# Nanobody mutations against a Bacillales ORF6C domain-containing protein

Target sequence: MGVEQETLHLGEQRRIQKAIAGKVYELESNPAVHPELFKKLYREIKSRFEVSTYKEVKREDLQEVIRYIEGWAPRKVS

Starting nanobody: DVQLVESGGGLVQPGGSLRLSCAASESDSDIPLDAWYRQGPGEQRELVAVIYPFGNTAYADSVKGRFTISRDNAKNMVYLLMSNLRPEDTAVYYCNRGADTPWGQGTQVTVSS

The two are predicted to dock like this:
Amino acid sequence: MGVEQETLHLGEQRRIQKAIAGKVYELESNPAVHPELFKKLYREIKSRFEVSTYKEVKREDLQEVIRYIEGWAPRKVS
Amino acid sequence: DVQLVESGGGLVQPGGSLRLSCAASESDSDIPLDAWYRQGPGEQRELVAVIYPFGNTAYADSVKGRFTISRDNAKNMVYLLMSNLRPEDTAVYYCNRGADTPWGQGTQVTVSS
Repeated sequence: MGVEQETLHLGEQRRIQKAIAGKVYELESNPAVHPELFKKLYREIKSRFEVSTYKEVKREDLQEVIRYIEGWAPRKVS
Repeated sequence: DVQLVESGGGLVQPGGSLRLSCAASESDSDIPLDAWYRQGPGEQRELVAVIYPFGNTAYADSVKGRFTISRDNAKNMVYLLMSNLRPEDTAVYYCNRGADTPWGQGTQVTVSS
């Protein structure tokens, strides 16, 4: 049997979800905008880390994903 | 393609209750947020309720205390329990999982004496 799986455990998946939610709340207080912001951030995480779902992010990348989320801003300032 | 099917609407008296259901027709998206919207005659579609990944919720001021959103992940279902309905709640109600999910047909709720 090899070492443990390189993908996220359930608790680590929840940490990413909490970070995303916290960031979206920080950026916008109006719930009507939240679905779009969640979609953008999830999509950009998948693109940045080259995964089909955030759940496939490797455990070794968890801290980097969290930092990415905490520094994220949408490019809809215009 | 994911298709959302709303159901449970109908004609109800003021003060009455309805429970709306939202079923996804195919595989789930990676978006962990579910929401209900409504559109009344001649109005823009507005957010009614949202349930976030950790189960916390938010509501439009006009429905706080009367509507409850809930989710059953095992069944891939989202619900909106509407209580103490008023004529101004008359609208077509839609569920949506974010901007990348097409709008369904909606379900009509009519509150009339």

The site is mostly helical. On the target, it includes aromatic residues (Y25, H34, F38, Y42, Y54), basic residues (R14, K18, K39, K46, K55) and a loop carrying S52 and T53. Both chains are numbered sequentially, without an antibody numbering scheme.

All structures and binding effects here are computed, and confirming them would take experiments. Each mutant is built from the best design so far and compared with it. Mutated positions always belong to the binder.

## 1. Y52F

In CDR2, Y52 rests against target Y25, H34 and F38 and hydrogen-bonds to H34. Removing its hydroxyl brings a predicted loss. The mutant cannot be placed reliably, which suggests that the hydrogen bond helps seat the ring.

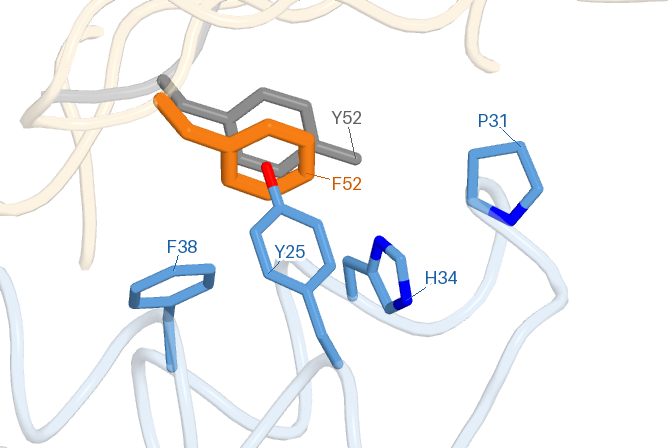
Y52F near target Y25, P31, H34 and F38, with the old side chain gray, the new one orange and the target blue. In every panel, a dashed line is a polar contact in that particular model; the description keeps to bonds found in a majority of the models.

## 2. P53V and A99G

P53 in CDR2 contacts target F38, while A99 in CDR3 grazes target K39. Predicted binding is essentially unchanged, and neither mutation is kept. V53 only brushes target Q17 and G99 makes no lasting contact, but binder P32 now meets target F38, perhaps compensating.

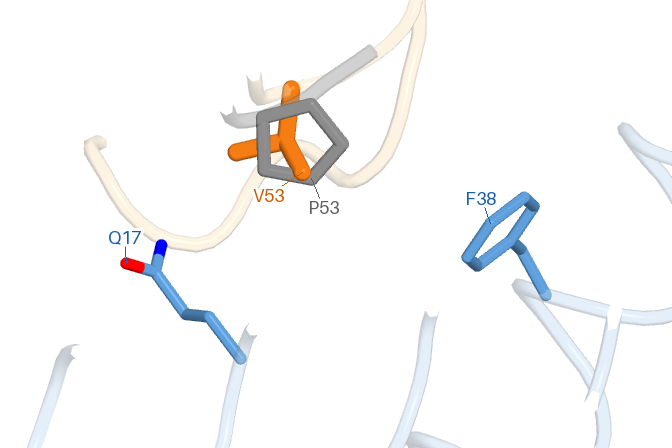
P53V with target Q17 and F38.

## 3. D30L and A58M

D30 in CDR1 lies against target T53 and Y54, hydrogen-bonding to T53 and the Y54 backbone. A58 in CDR2 touches target P31. The result is a predicted loss, with an uncertain binding position. Leucine cannot make those hydrogen bonds, although either mutation could be responsible.

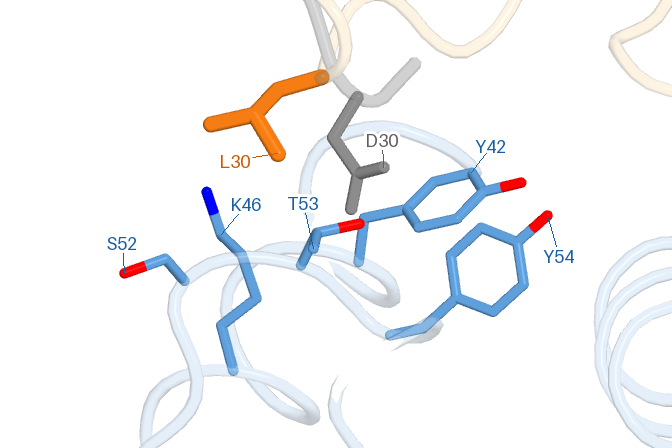
D30L with target Y42, K46, S52, T53 and Y54.

## 4. A58M and A99Y

Two alanines are enlarged: A58, against target P31, and A99, at the edge of target K39. This pair gives a predicted loss. No dependable pose emerges, so contacts cannot explain it.

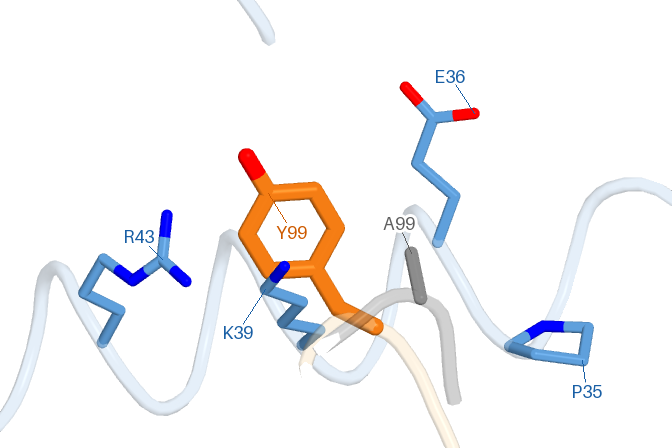
A99Y overlaid on the earlier design's pose, with target P35, E36, K39 and R43.

## 5. I31D

I31 in CDR1 lies against target K39. Aspartate delivers a predicted gain, making this the best design so far.

D31 forms a salt bridge with target K55 and hydrogen bonds with target Q17 and Y54, while its backbone bonds to target Y42. Binder D30 adds a salt bridge to target K46, and the backbone of binder S29 bonds to target T53. A second carboxylate probably suits this lysine-rich, polar patch better than a hydrocarbon does.

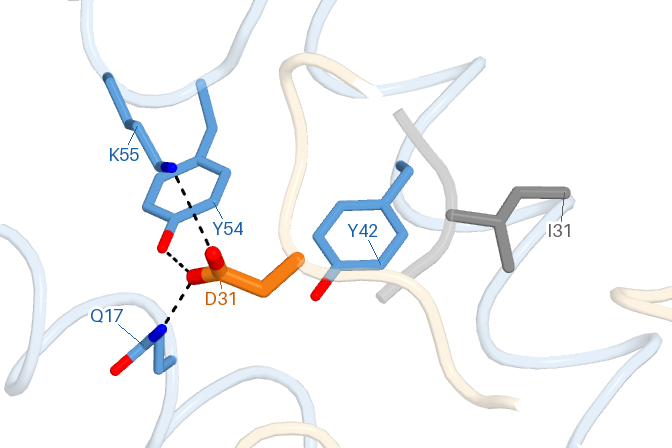
I31D with target Q17, Y42, Y54 and K55, the old binder overlaid on the new pose.

## 6. L33W and R97D

L33 in CDR1 nestles against target H34, P35 and F38, and R97 in CDR3 skims target P35 and K39. A large predicted loss follows, and the complex is poorly defined. Tryptophan may be too bulky, or the charge reversal may unsettle CDR3.

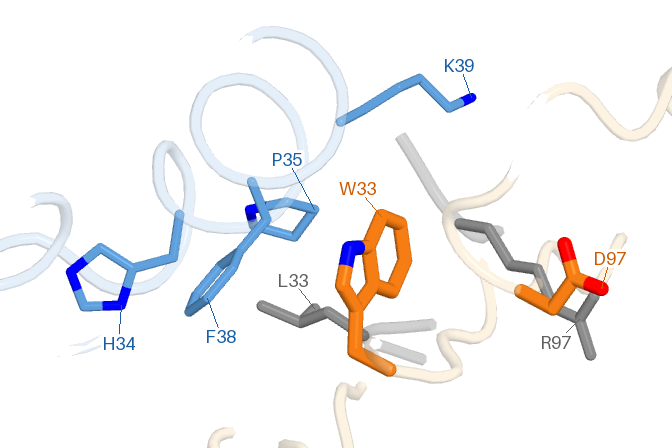
L33W and R97D with target H34, P35, F38 and K39.

## 7. S29T and P53G

S29 in CDR1 hydrogen-bonds through its backbone to target T53 and K55, and binder P53 leans on target F38. The predicted loss is large, leaving no trustworthy pose. Glycine could loosen CDR2, but its effect cannot be separated from threonine's.

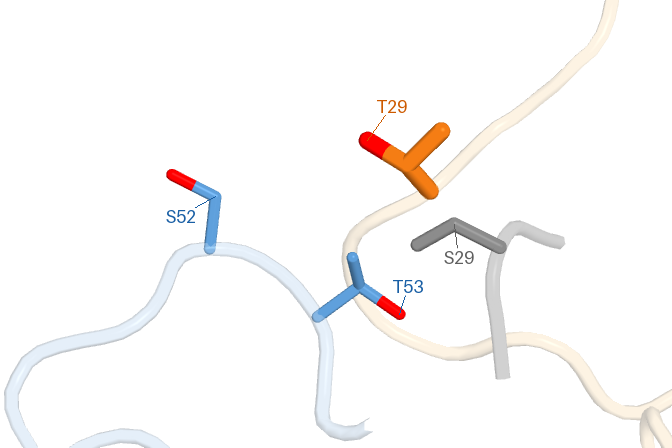
S29T with target S52 and T53.

## 8. D30M and F54Y

Binder D30 holds target K46 by a salt bridge and target T53 and Y54 by hydrogen bonds. F54 in CDR2 covers target R14, Q17 and K18. Together the mutations cause a large predicted loss. The pose is unresolved, plausibly because methionine cannot replace the carboxylate, though the added hydroxyl may also matter.

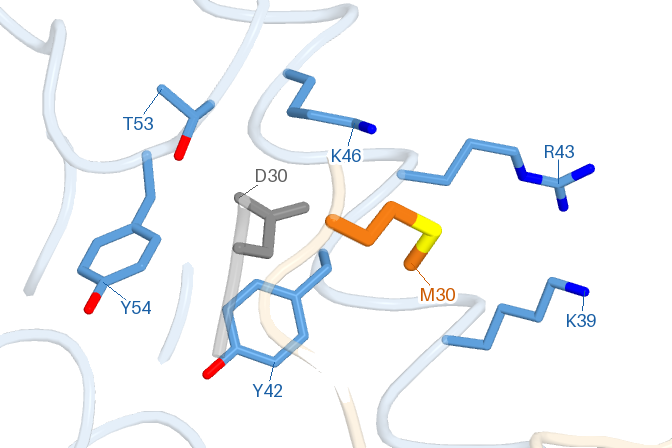
D30M with target K39, Y42, R43, K46, T53 and Y54.

## 9. V50Y and F54S

V50 in CDR2 makes slight contact with target P31, while binder F54 spans target R14, Q17 and K18. This mutant shows a large predicted loss and no settled position. Serine offers little nonpolar surface, and tyrosine may crowd position 50.

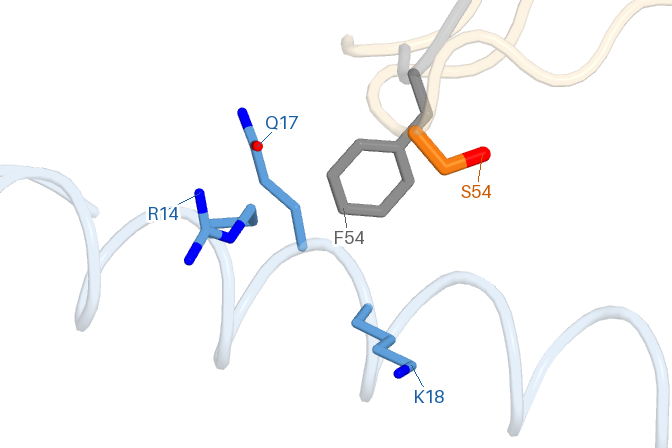
F54S with target R14, Q17 and K18.

## 10. D31Q and F54D

Binder D31 bonds to target Q17, Y42, Y54 and K55, and binder F54 rests along target R14, Q17 and K18. Moving the negative charge from one position to the other yields a predicted loss. Placement is uncertain, but glutamine cannot keep the salt bridge to K55, and nearby basic residues evidently do not let D54 make up for it.

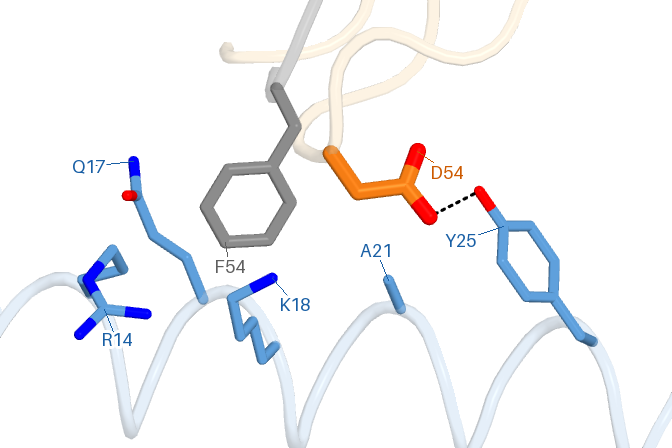
F54D with target R14, Q17, K18, A21 and Y25.

## 11. L33P and Y52W

Binder L33 and Y52 both touch target H34 and F38, with Y52 also hydrogen-bonding to H34. Replacing them produces a large predicted loss. No credible complex forms in the model, possibly because proline distorts CDR1 or tryptophan cannot fit where tyrosine does.

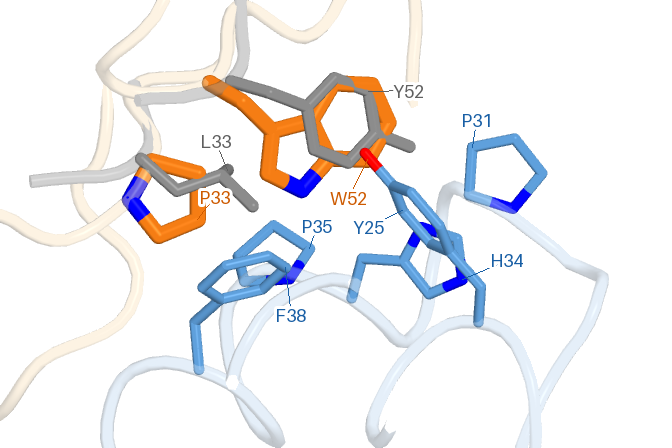
Y52W and L33P overlaid on the earlier design's pose, with target Y25, P31, H34, P35 and F38.

## 12. L33I and G98Y

Binder L33 sits against target H34, P35 and F38, whereas G98 in CDR3 only grazes target P35 and E36. The pair earns a large predicted gain, and both mutations are carried forward.

I33 keeps the leucine's partners, and Y98 lies against target F38, K39 and Y42. Binder D100 switches its salt bridge from target R43 to K39. The new ring plausibly fills space that glycine leaves empty, although this mutant alone cannot apportion the credit.

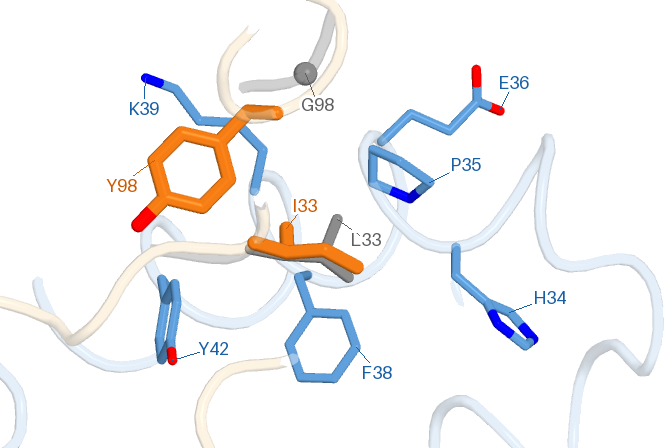
L33I and G98Y with target H34, P35, E36, F38, K39 and Y42.

## 13. Y98Q

Binder Y98 contacts target F38, K39 and Y42. Glutamine alone causes a large predicted loss. Q98 still reaches K39 and Y42 but misses F38, and binder D30 no longer lies snugly against target Y54. The broad aromatic ring appears to supply packing that a slender polar chain cannot.

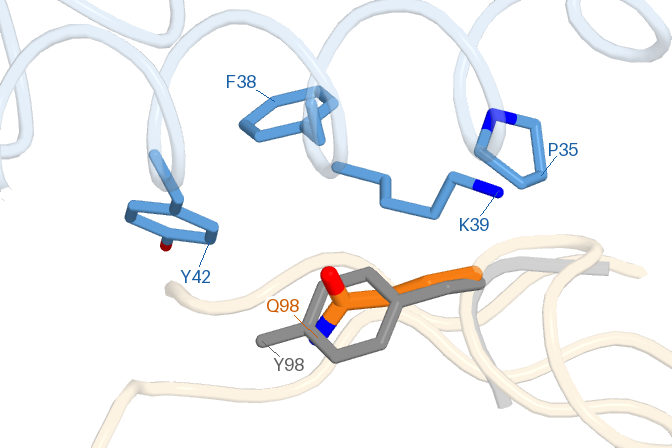
Y98Q with target P35, F38, K39 and Y42.

## 14. D31I and F54N

Binder D31 anchors to target Q17, Y42, Y54 and K55, while binder F54 touches target Q17 and K18. The outcome is a large predicted loss.

I31 has no consistent partner, and N54 merely brushes target A21. Binder D30 loses its bond to the target Y54 backbone, and binder Y98 leaves target Y42. Removing D31's polar network may loosen its neighbours, though N54 could contribute.

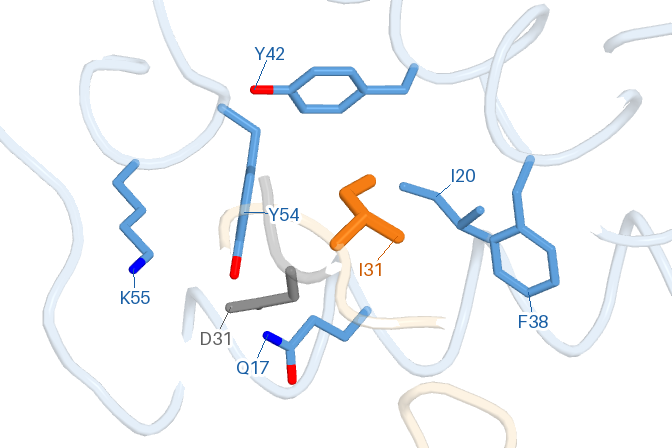
D31I with target Q17, I20, F38, Y42, Y54 and K55.

## 15. D100S

D100 in CDR3 forms a salt bridge with target K39. Serine leaves predicted binding about level and is not adopted. S100 hydrogen-bonds to the same lysine, so a neutral polar partner seems sufficient.

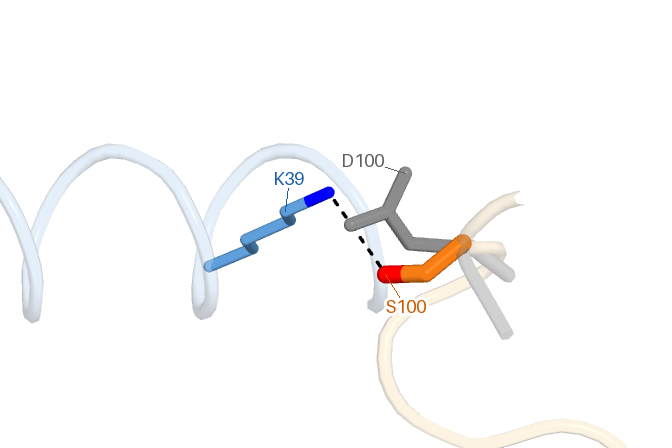
D100S with target K39.

## 16. F54L and A58M

Binder F54 meets target Q17 and K18, and binder A58 meets target P31. There is a predicted gain, and this becomes the best design so far.

L54 and M58 keep the same partners, so the contacts do not explain the improvement, though a closer nonpolar fit is possible. A58M also appears in mutants 3 and 4, suggesting that their other mutations, or the different background, account for those losses.

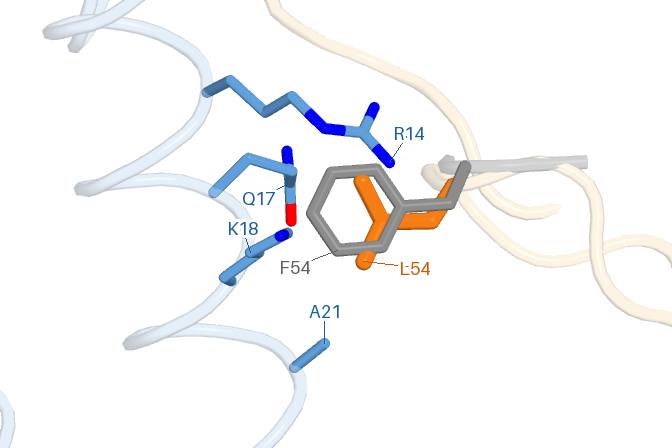
F54L with target R14, Q17, K18 and A21.

## 17. D30Y and A99V

Binder D30 engages target Y42, K46, T53 and Y54, and binder A99 now rests on target P35. The mutant suffers a large predicted loss, with no reliable placement. Tyrosine gives up the salt bridge to K46, and valine may add crowding.

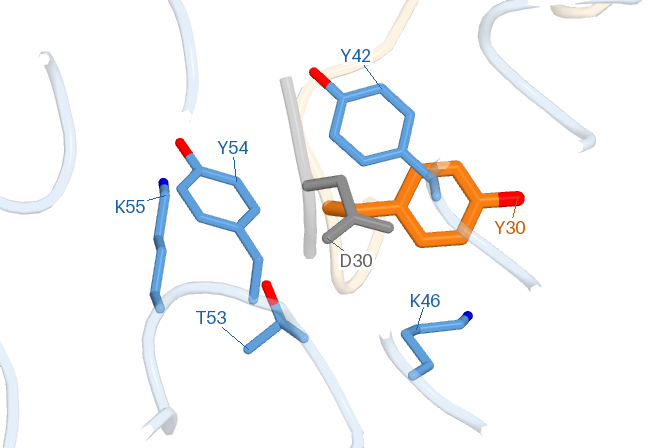
D30Y with target Y42, K46, T53, Y54 and K55.

## 18. D30R and Y98L

Binder D30 pairs with target K46 and bonds to target T53 and Y54, while binder Y98 lies along target K39 and Y42. Changing both leads to a large predicted loss. The pose is undetermined, but arginine would bring positive charge near a lysine, and leucine lacks the ring.

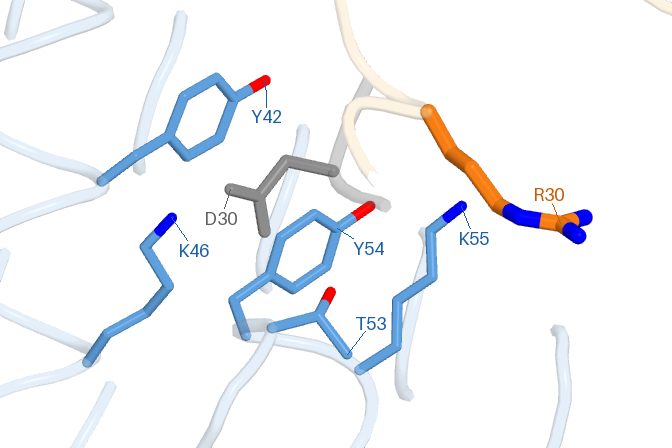
D30R overlaid on the earlier design's pose, with target Y42, K46, T53, Y54 and K55.

## 19. Y52R and Y98L

Binder Y52 contacts target Y25, H34 and F38, and binder Y98 contacts target K39 and Y42. Again the predicted loss is large, and the binder finds no definite position. Losing aromatic packing in both loops is a likely cause.

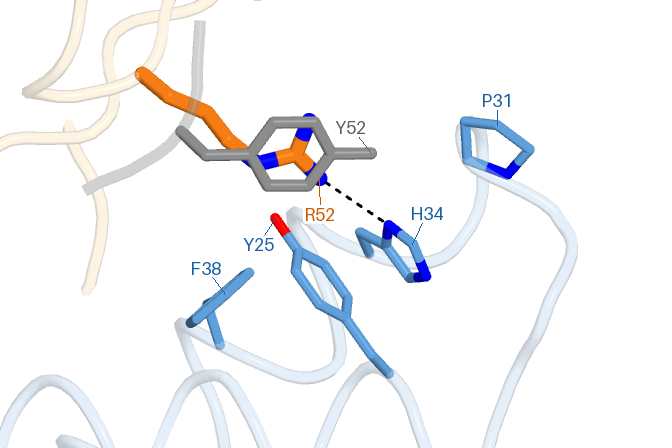
Y52R with target Y25, P31, H34 and F38.

## What this target favors

Mutant 16 is the best overall, carrying I31D, L33I, F54L, A58M and G98Y. It shows a large predicted gain over the start, with a confidently modelled interface.

Final nanobody: DVQLVESGGGLVQPGGSLRLSCAASESDSDDPIDAWYRQGPGEQRELVAVIYPLGNTMYADSVKGRFTISRDNAKNMVYLLMSNLRPEDTAVYYCNRYADTPWGQGTQVTVSS

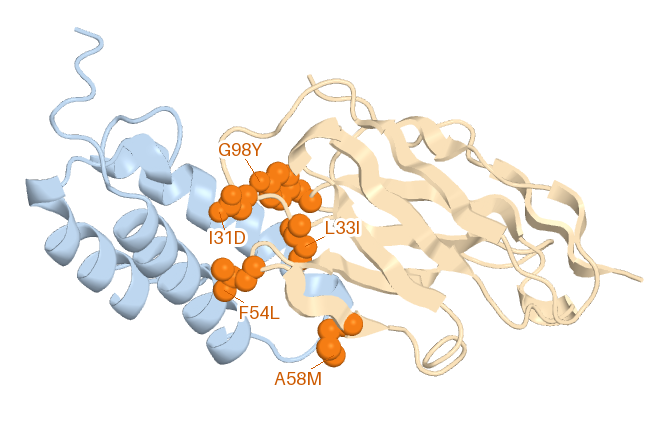
The final complex, with the target pale blue, the binder pale orange and side chains that differ from the start as orange spheres.

The predictions favor aspartates at binder positions 30 and 31, pairing with target K46 and K55 and hydrogen-bonding around target T53, Y54 and Q17. They also favor two binder tyrosines: Y52, with its hydrogen bond to target H34, and Y98, against target K39 and Y42.

Medium-sized nonpolar side chains complete the modelled interface: binder I33 against target H34, P35 and F38, binder L54 against target Q17 and K18, and binder M58 against target P31. None of these three is tested alone. Binder position 100 accepts either aspartate or serine beside target K39.

The predictions argue against replacing either CDR1 aspartate or either of those tyrosines, putting small polar residues at binder position 54, or placing tryptophan or proline at 33. Much of this evidence comes from paired mutations, and the clearest single-mutation support is for binder D31, Y52 and Y98.